The starting design was a 69-residue minibinder of three helices, set against a DUF2489 domain-containing protein from Leptonema illini.

The target's sequence: MPLKSDLPPHEAQALARKRLVQTCHDMLDGRLTFLEGTIKICSLRFDLGIQERDPDIIVFVGIDSLTDYLPPGHTHHLWDSNALKRLQPEFEREEAWAREYGTPACENLIRRFSQETGESAGNSIS

The starting binder's sequence: SYEEIIEELREIIARAFPMDEEDAREVARILHEIEGYKAAGVKDPAARRRVRELKKRLRRVVRRDREAQ

In silico complex, binder last:
Amino acid sequence: MPLKSDLPPHEAQALARKRLVQTCHDMLDGRLTFLEGTIKICSLRFDLGIQERDPDIIVFVGIDSLTDYLPPGHTHHLWDSNALKRLQPEFEREEAWAREYGTPACENLIRRFSQETGESAGNSIS
Amino acid sequence: SYEEIIEELREIIARAFPMDEEDAREVARILHEIEGYKAAGVKDPAARRRVRELKKRLRRVVRRDREAQ
Repeated sequence: MPLKSDLPPHEAQALARKRLVQTCHDMLDGRLTFLEGTIKICSLRFDLGIQERDPDIIVFVGIDSLTDYLPPGHTHHLWDSNALKRLQPEFEREEAWAREYGTPACENLIRRFSQETGESAGNSIS
Repeated sequence: SYEEIIEELREIIARAFPMDEEDAREVARILHEIEGYKAAGVKDPAARRRVRELKKRLRRVVRRDREAQ
């Protein structure tokens, strides 16, 4: 299967934006934690075709920078289970904090990118 | 200009994270620098060390504001 790098730039960008919107929905709906969703948003940001200082994305750069002292989920199998248990209060506190401060940015990103394919063709979002 | 960028980021940060103006400006400077290293894809040991230091400074500023509230 071709990677996104094999697509025309507009198609690769549209795919990244669609993935961003899905990630934001998963975070708001509770299917994905804000801590894990933040990591995914940060990994997508260079493919979105937006300014590096985007006002909604920078919120997640901040959340990531403040919370990345916690082991990301894909590394948990490498950690002692008692060590993870001791970190559980930190995971819960940072998740609650990240959800509180990240929710408005998630909502903005969904609004900005959900309609790029159909409704934006008529310049209705200008 | 750099100063216009930092002021814009400060306003965003102060809206998302309640803190006083000077601390929000410091957070804005820190995040701007961190984002610059990440955007450039710089991964050498010196750049990674600088990013770790910036994150330590960031946590210190945010903790200070949390305790003042």

Every structure and binding effect here came from computer prediction, not laboratory measurement.

On the binder's first helix, Leu9 and Ile12 rested against the target's Ile58 and Pro55, while Phe17 met its Ile63, Trp97 and Tyr101. On the second, Leu31 covered the target's Val61 and Gly62, and Glu35 formed a salt bridge with its Arg45. On the third, Leu58 and Val62 lay against the target's Leu66, and Lys55 and Arg59 paired with its Asp68. This design served as the running best, and replacements were always made in the binder.

We began with arginine 48 to isoleucine, and the predicted binding outcome was a loss. Arg48, on the third helix, had no lasting contact with the target, yet the variant could not be placed with confidence. The contacts did not explain this, and the starting design stayed.

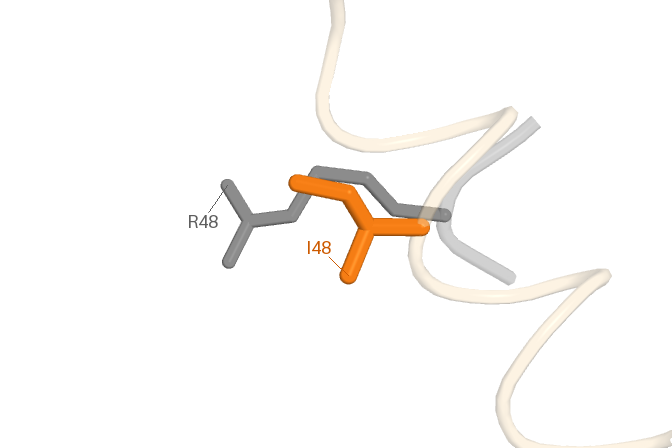
Arginine 48 to isoleucine, overlaid on the earlier design's placement, with the old side chain gray, the new one orange, and no target residue (blue in these close-ups) near enough to draw. These views use one predicted model apiece and draw its polar contacts as dashes; the discussion ignores those that don't recur across predictions.

Where lysine 38 to glutamate was made, predicted affinity climbed. This second-helix lysine had only grazed the target's Arg45, Phe46 and Asp64, whereas glutamate formed a salt bridge with Arg45. Offering that arginine an opposite charge plausibly helped, and the variant became the running best.

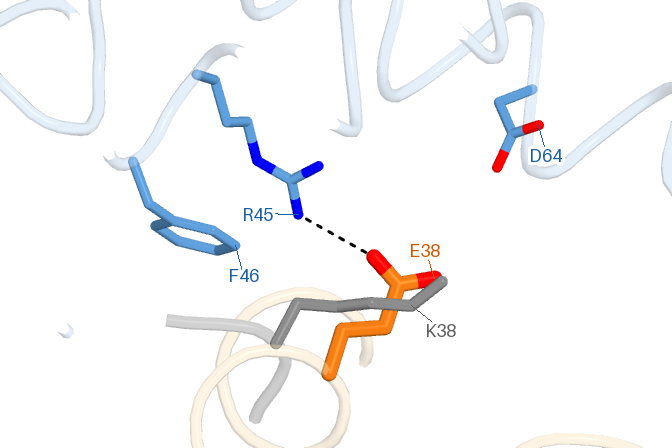
Lysine 38 to glutamate, beside the target's Arg45, Phe46 and Asp64.

Proline 18 to glycine seemed to enhance modelled affinity. In the running best, this loop proline no longer held a steady contact, and glycine merely brushed the target's Tyr101. Next door, however, the binder's Phe17 gained packing against the target's Val59. A more flexible loop may have let the ring settle, and the glycine was carried forward.

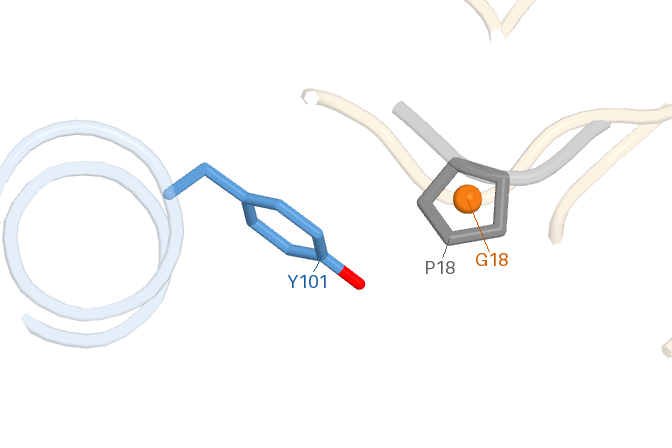
Proline 18 to glycine, near the target's Tyr101.

Phenylalanine 17 to leucine, glutamate 35 to serine and lysine 55 to arginine together raised a flag for a large predicted affinity loss. Phe17 had filled a largely hydrophobic patch around the target's Val59, Trp97 and Tyr101, while Glu35 and Lys55 had paired with its Arg45 and Asp68. With all three helices altered, no reliable complex emerged. The blame could not be divided, and the variant was dropped.

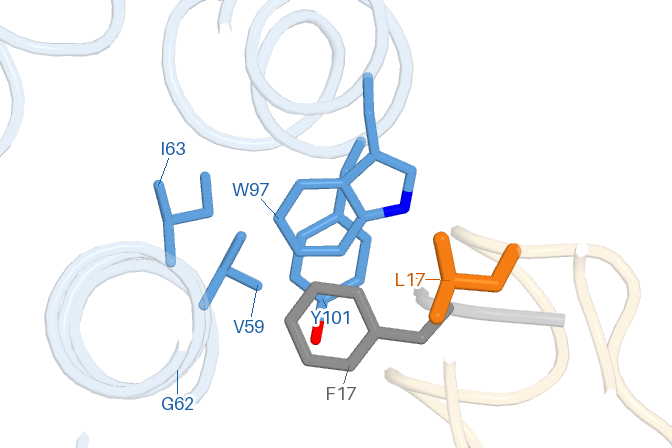
Phenylalanine 17 to leucine, with the target's Val59, Gly62, Ile63, Trp97 and Tyr101.

I'd call lysine 43 to glutamate neutral for predicted binding. Neither side chain engaged the target from this loop, which probably explains why reversing the charge mattered so little. A like-charge approach between the binder's Arg66 and the target's Arg93 disappeared without evident benefit. The running best stood.

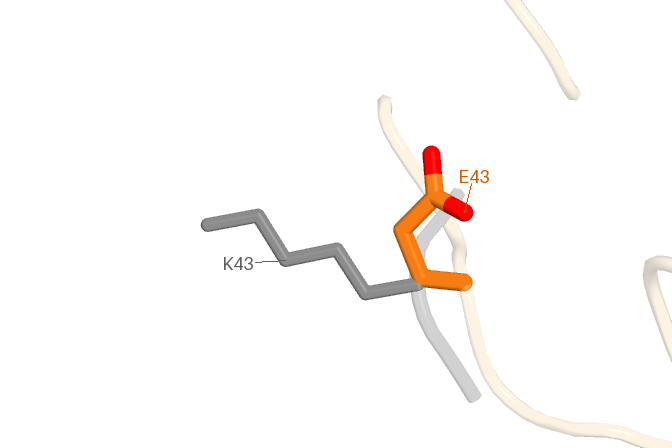
Lysine 43 to glutamate, with no target residue close enough to show.

What alanine 16 to lysine and aspartate 23 to leucine did to predicted binding was improve it greatly. Ala16, on the first helix, had scarcely reached the target's Val59 and Tyr101. Lysine laid its long chain against Pro55 and Val59 and paired its charge with Asp56. Position 23, on the second helix, stayed out of contact.

Elsewhere, the binder's Glu8, Ile12 and Glu35 gained packing on the target's Arg53, Ile58 and Val61, respectively. Glu35 stopped packing on the target's Arg45, Arg66 left its Trp97, and Arg59 lost a hydrogen bond to its Ser65 backbone. The lysine looked the likelier contributor, but it was never tried alone. Both replacements entered the running best.

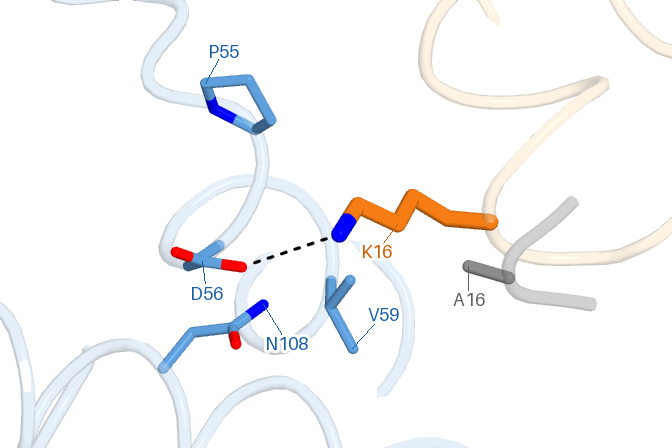
Alanine 16 to lysine, with the target's Pro55, Asp56, Val59 and Asn108.

For glutamate 8 to methionine, the computed outcome against the running best was a large loss. Glu8, on the first helix, had both lain along the target's Arg53 and formed a salt bridge with it, while methionine made no lasting contact. The binder's His32 picked up that arginine, but Ile12 came off the target's Ile58 and Lys16 off its Pro55. I inferred that the charge pair helped seat the whole helix. Glu8 stayed.

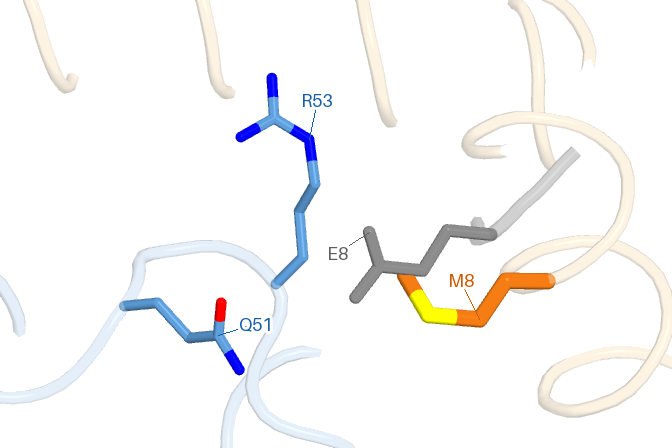
Glutamate 8 to methionine, beside the target's Gln51 and Arg53.

Where phenylalanine 17 to tryptophan, leucine 31 to glutamine and glutamate 35 to aspartate were combined, predicted affinity fell. The larger ring kept the target's Trp97 and Tyr101 but traded Val59 and Ile63 for Gly62 and Leu66. Gln31 exchanged packing on the target's Gly62 for a hydrogen bond to Ser65, and the shorter Asp35 lost the salt bridge to Arg45.

The binder's Glu38 also lost that arginine and came near the target's like-charged Asp68. New polar contacts from the binder's Arg63 to the target's Tyr69 and Glu94 apparently did not compensate. No single cause could be isolated, and the variant was set aside.

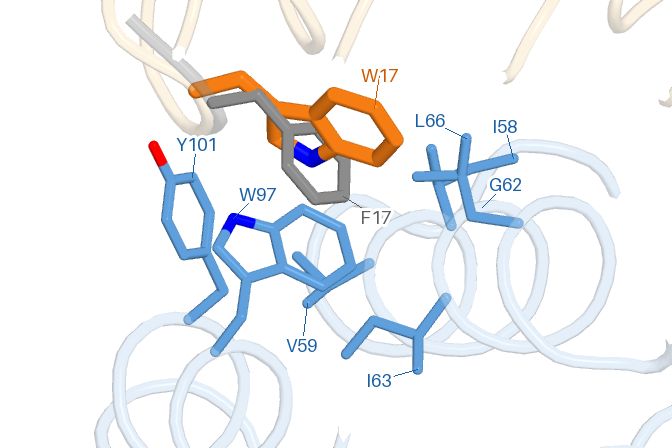
Phenylalanine 17 to tryptophan, among target residues including Val59, Ile63, Leu66, Trp97 and Tyr101.

Isoleucine 5 to valine seemed to leave predicted affinity intact. Both side chains packed against the target's Arg53 from the first helix, so the smaller one apparently sufficed. The binder's Arg66 returned to the target's Trp97 with no clear gain, and Ile5 was retained.

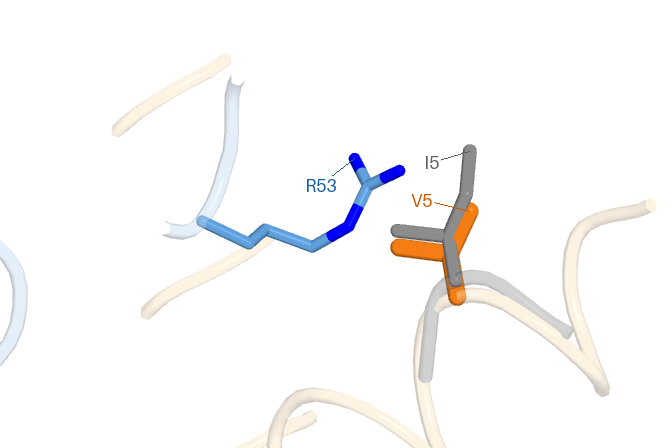
Isoleucine 5 to valine, against the target's Arg53.

Isoleucine 12 to glycine with glutamate 35 to lysine drew a flag for a steep drop in computed affinity. Ile12 had nestled among the target's Arg53, Pro55 and Ile58, and glycine offers no side chain and tends to weaken helices. Lysine put a positive charge where Glu35 had paired with the target's Arg45. Either could have left the binder's placement as uncertain as it was, and neither was kept.

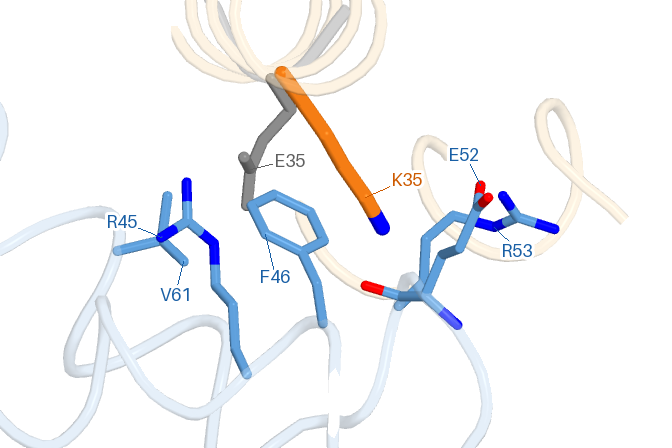
Glutamate 35 to lysine, overlaid on the earlier design's placement, near the target's Arg45, Phe46, Glu52, Arg53 and Val61.

I'd call glutamate 35 to histidine a draw for predicted binding. The contacts with the target's Arg45 and Val61 gave way to packing on Phe46 and Glu52, with a hydrogen bond to the latter. So this salt bridge appeared dispensable, at least when other contacts took its place. The running best kept Glu35.

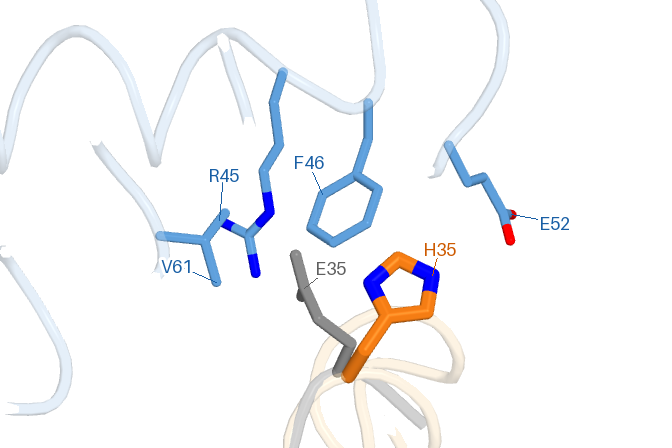
Glutamate 35 to histidine, with the target's Arg45, Phe46, Glu52 and Val61.

What isoleucine 5 to leucine, valine 51 to serine and aspartate 65 to asparagine did to modelled binding was reduce it. Leu5 still lay against the target's Arg53, and the two third-helix positions had no steady contact before or after. The interface offered no explanation, and the variant was discarded.

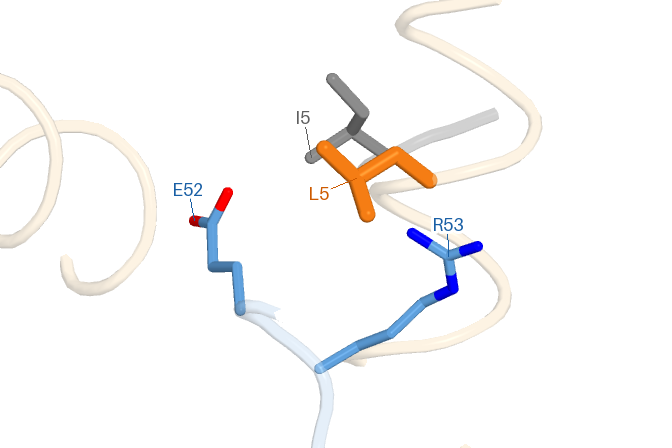
Isoleucine 5 to leucine, beside the target's Glu52 and Arg53.

For arginine 29 to glutamate, glutamate 38 to lysine and aspartate 65 to tryptophan, the predicted outcome was a gain. Position 29, on the second helix, remained out of contact. The restored Lys38 gave up the target's Arg45 and Phe46 for a salt bridge with Asp64. Trp65 reached the target's Tyr101, which aspartate had not, and the binder's Arg66 packed on the target's Trp97 again, while Ala39 and Lys55 lost packing on its Phe46 and Ser65.

The added aromatic contact was a tempting explanation, since glutamate had earlier beaten lysine at position 38, but nothing isolated it. All three replacements were carried forward.

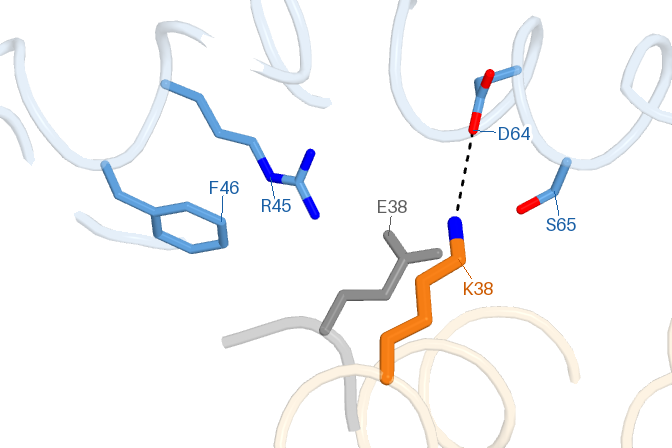
Glutamate 38 to lysine, with the target's Arg45, Phe46, Asp64 and Ser65.

Where arginine 66 to glutamine was made, predicted affinity fell sharply. From the third helix, Arg66 had paired with the target's Glu94 and lain against Trp97, despite the like charge of nearby Arg93. Glutamine held none of these contacts, and the binder's Ile12 also slipped off the target's Arg53. The arginine's attractions evidently outweighed its repulsion, and it stayed.

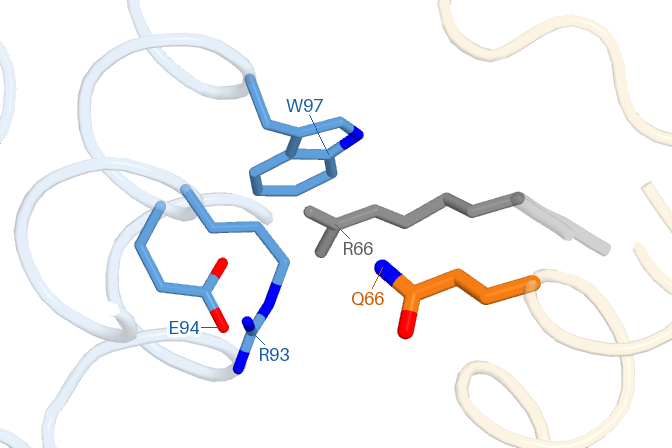
Arginine 66 to glutamine, near the target's Arg93, Glu94 and Trp97.

Glutamate 8 to glutamine with phenylalanine 17 to arginine seemed to diminish computed affinity severely. No trustworthy arrangement of the two proteins was found. Glutamine removed the charge that had paired with the target's Arg53, and arginine brought a charge to the patch formed by its Val59, Trp97 and Tyr101. Both were plausible culprits, and the running best was unchanged.

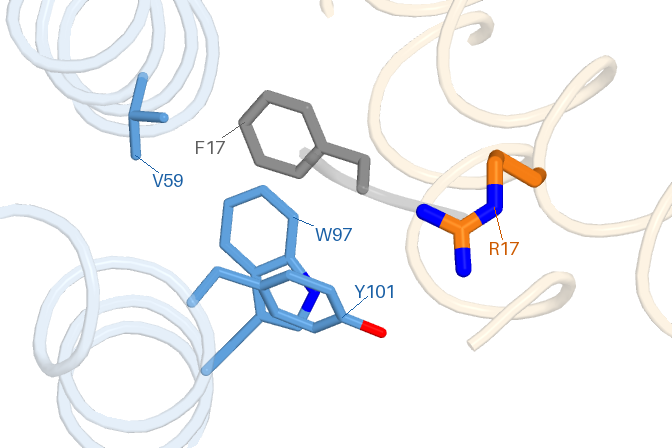
Phenylalanine 17 to arginine, overlaid on the earlier design's placement, with the target's Val59, Trp97 and Tyr101.

Isoleucine 34 to valine was flagged as making little difference to predicted affinity. Either side chain only skimmed the target's Ser65 from the second helix, so there was probably little to lose. Ile34 remained.

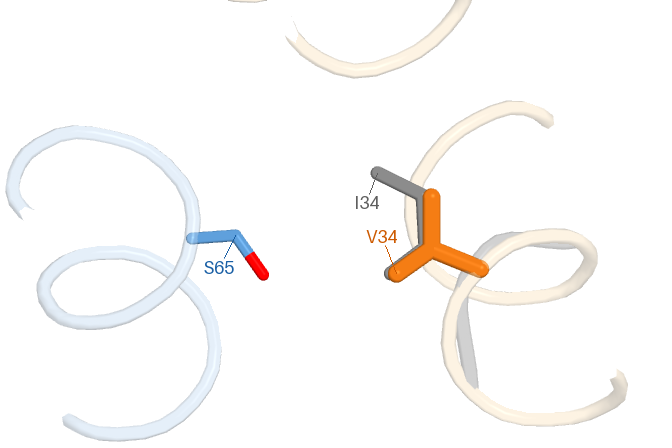
Isoleucine 34 to valine, beside the target's Ser65.

The best design overall was therefore the one that acquired Trp65. It differed from the start by Lys16, Gly18, Leu23, Glu29 and Trp65, with position 38 back at lysine. It was predicted to bind far better than the starting design, through a confidently modelled interface.

Its sequence: SYEEIIEELREIIARKFGMDEELAREVAEILHEIEGYKAAGVKDPAARRRVRELKKRLRRVVRRWREAQ

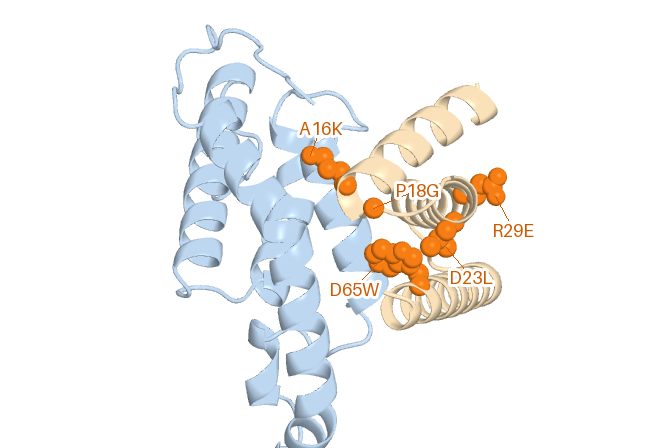
The whole final complex, with the target pale blue, the binder pale orange, and side chains that differ from the start as orange spheres.

So what did this target want? The predictions favored a hydrophobic middle, with the binder's Leu9 and Ile12 on the target's Ile58, Leu31 on its Gly62, and Leu58 and Val62 on its Leu66. They favored aromatic rings near the target's Tyr101, namely the binder's Phe17 and Trp65, with a flexible glycine at 18. Only the glycine was tried alone, but every variant that replaced Phe17 fared worse.

Around that middle, they favored matched charges, most clearly the binder's Glu8 for the target's Arg53 and Arg66 for its Glu94. Lys16 and Lys55 met the target's Asp56 and Asp68 in the same way. There was some latitude, since binder position 35 accepted histidine, positions 5 and 34 accepted valine, and position 38 found a partner with either charge. The predictions argued against neutralizing Glu8 or Arg66, against combinations that stripped packing and salt bridges at once, and against assuming that a residue outside the interface, such as the binder's Arg48, was free to change.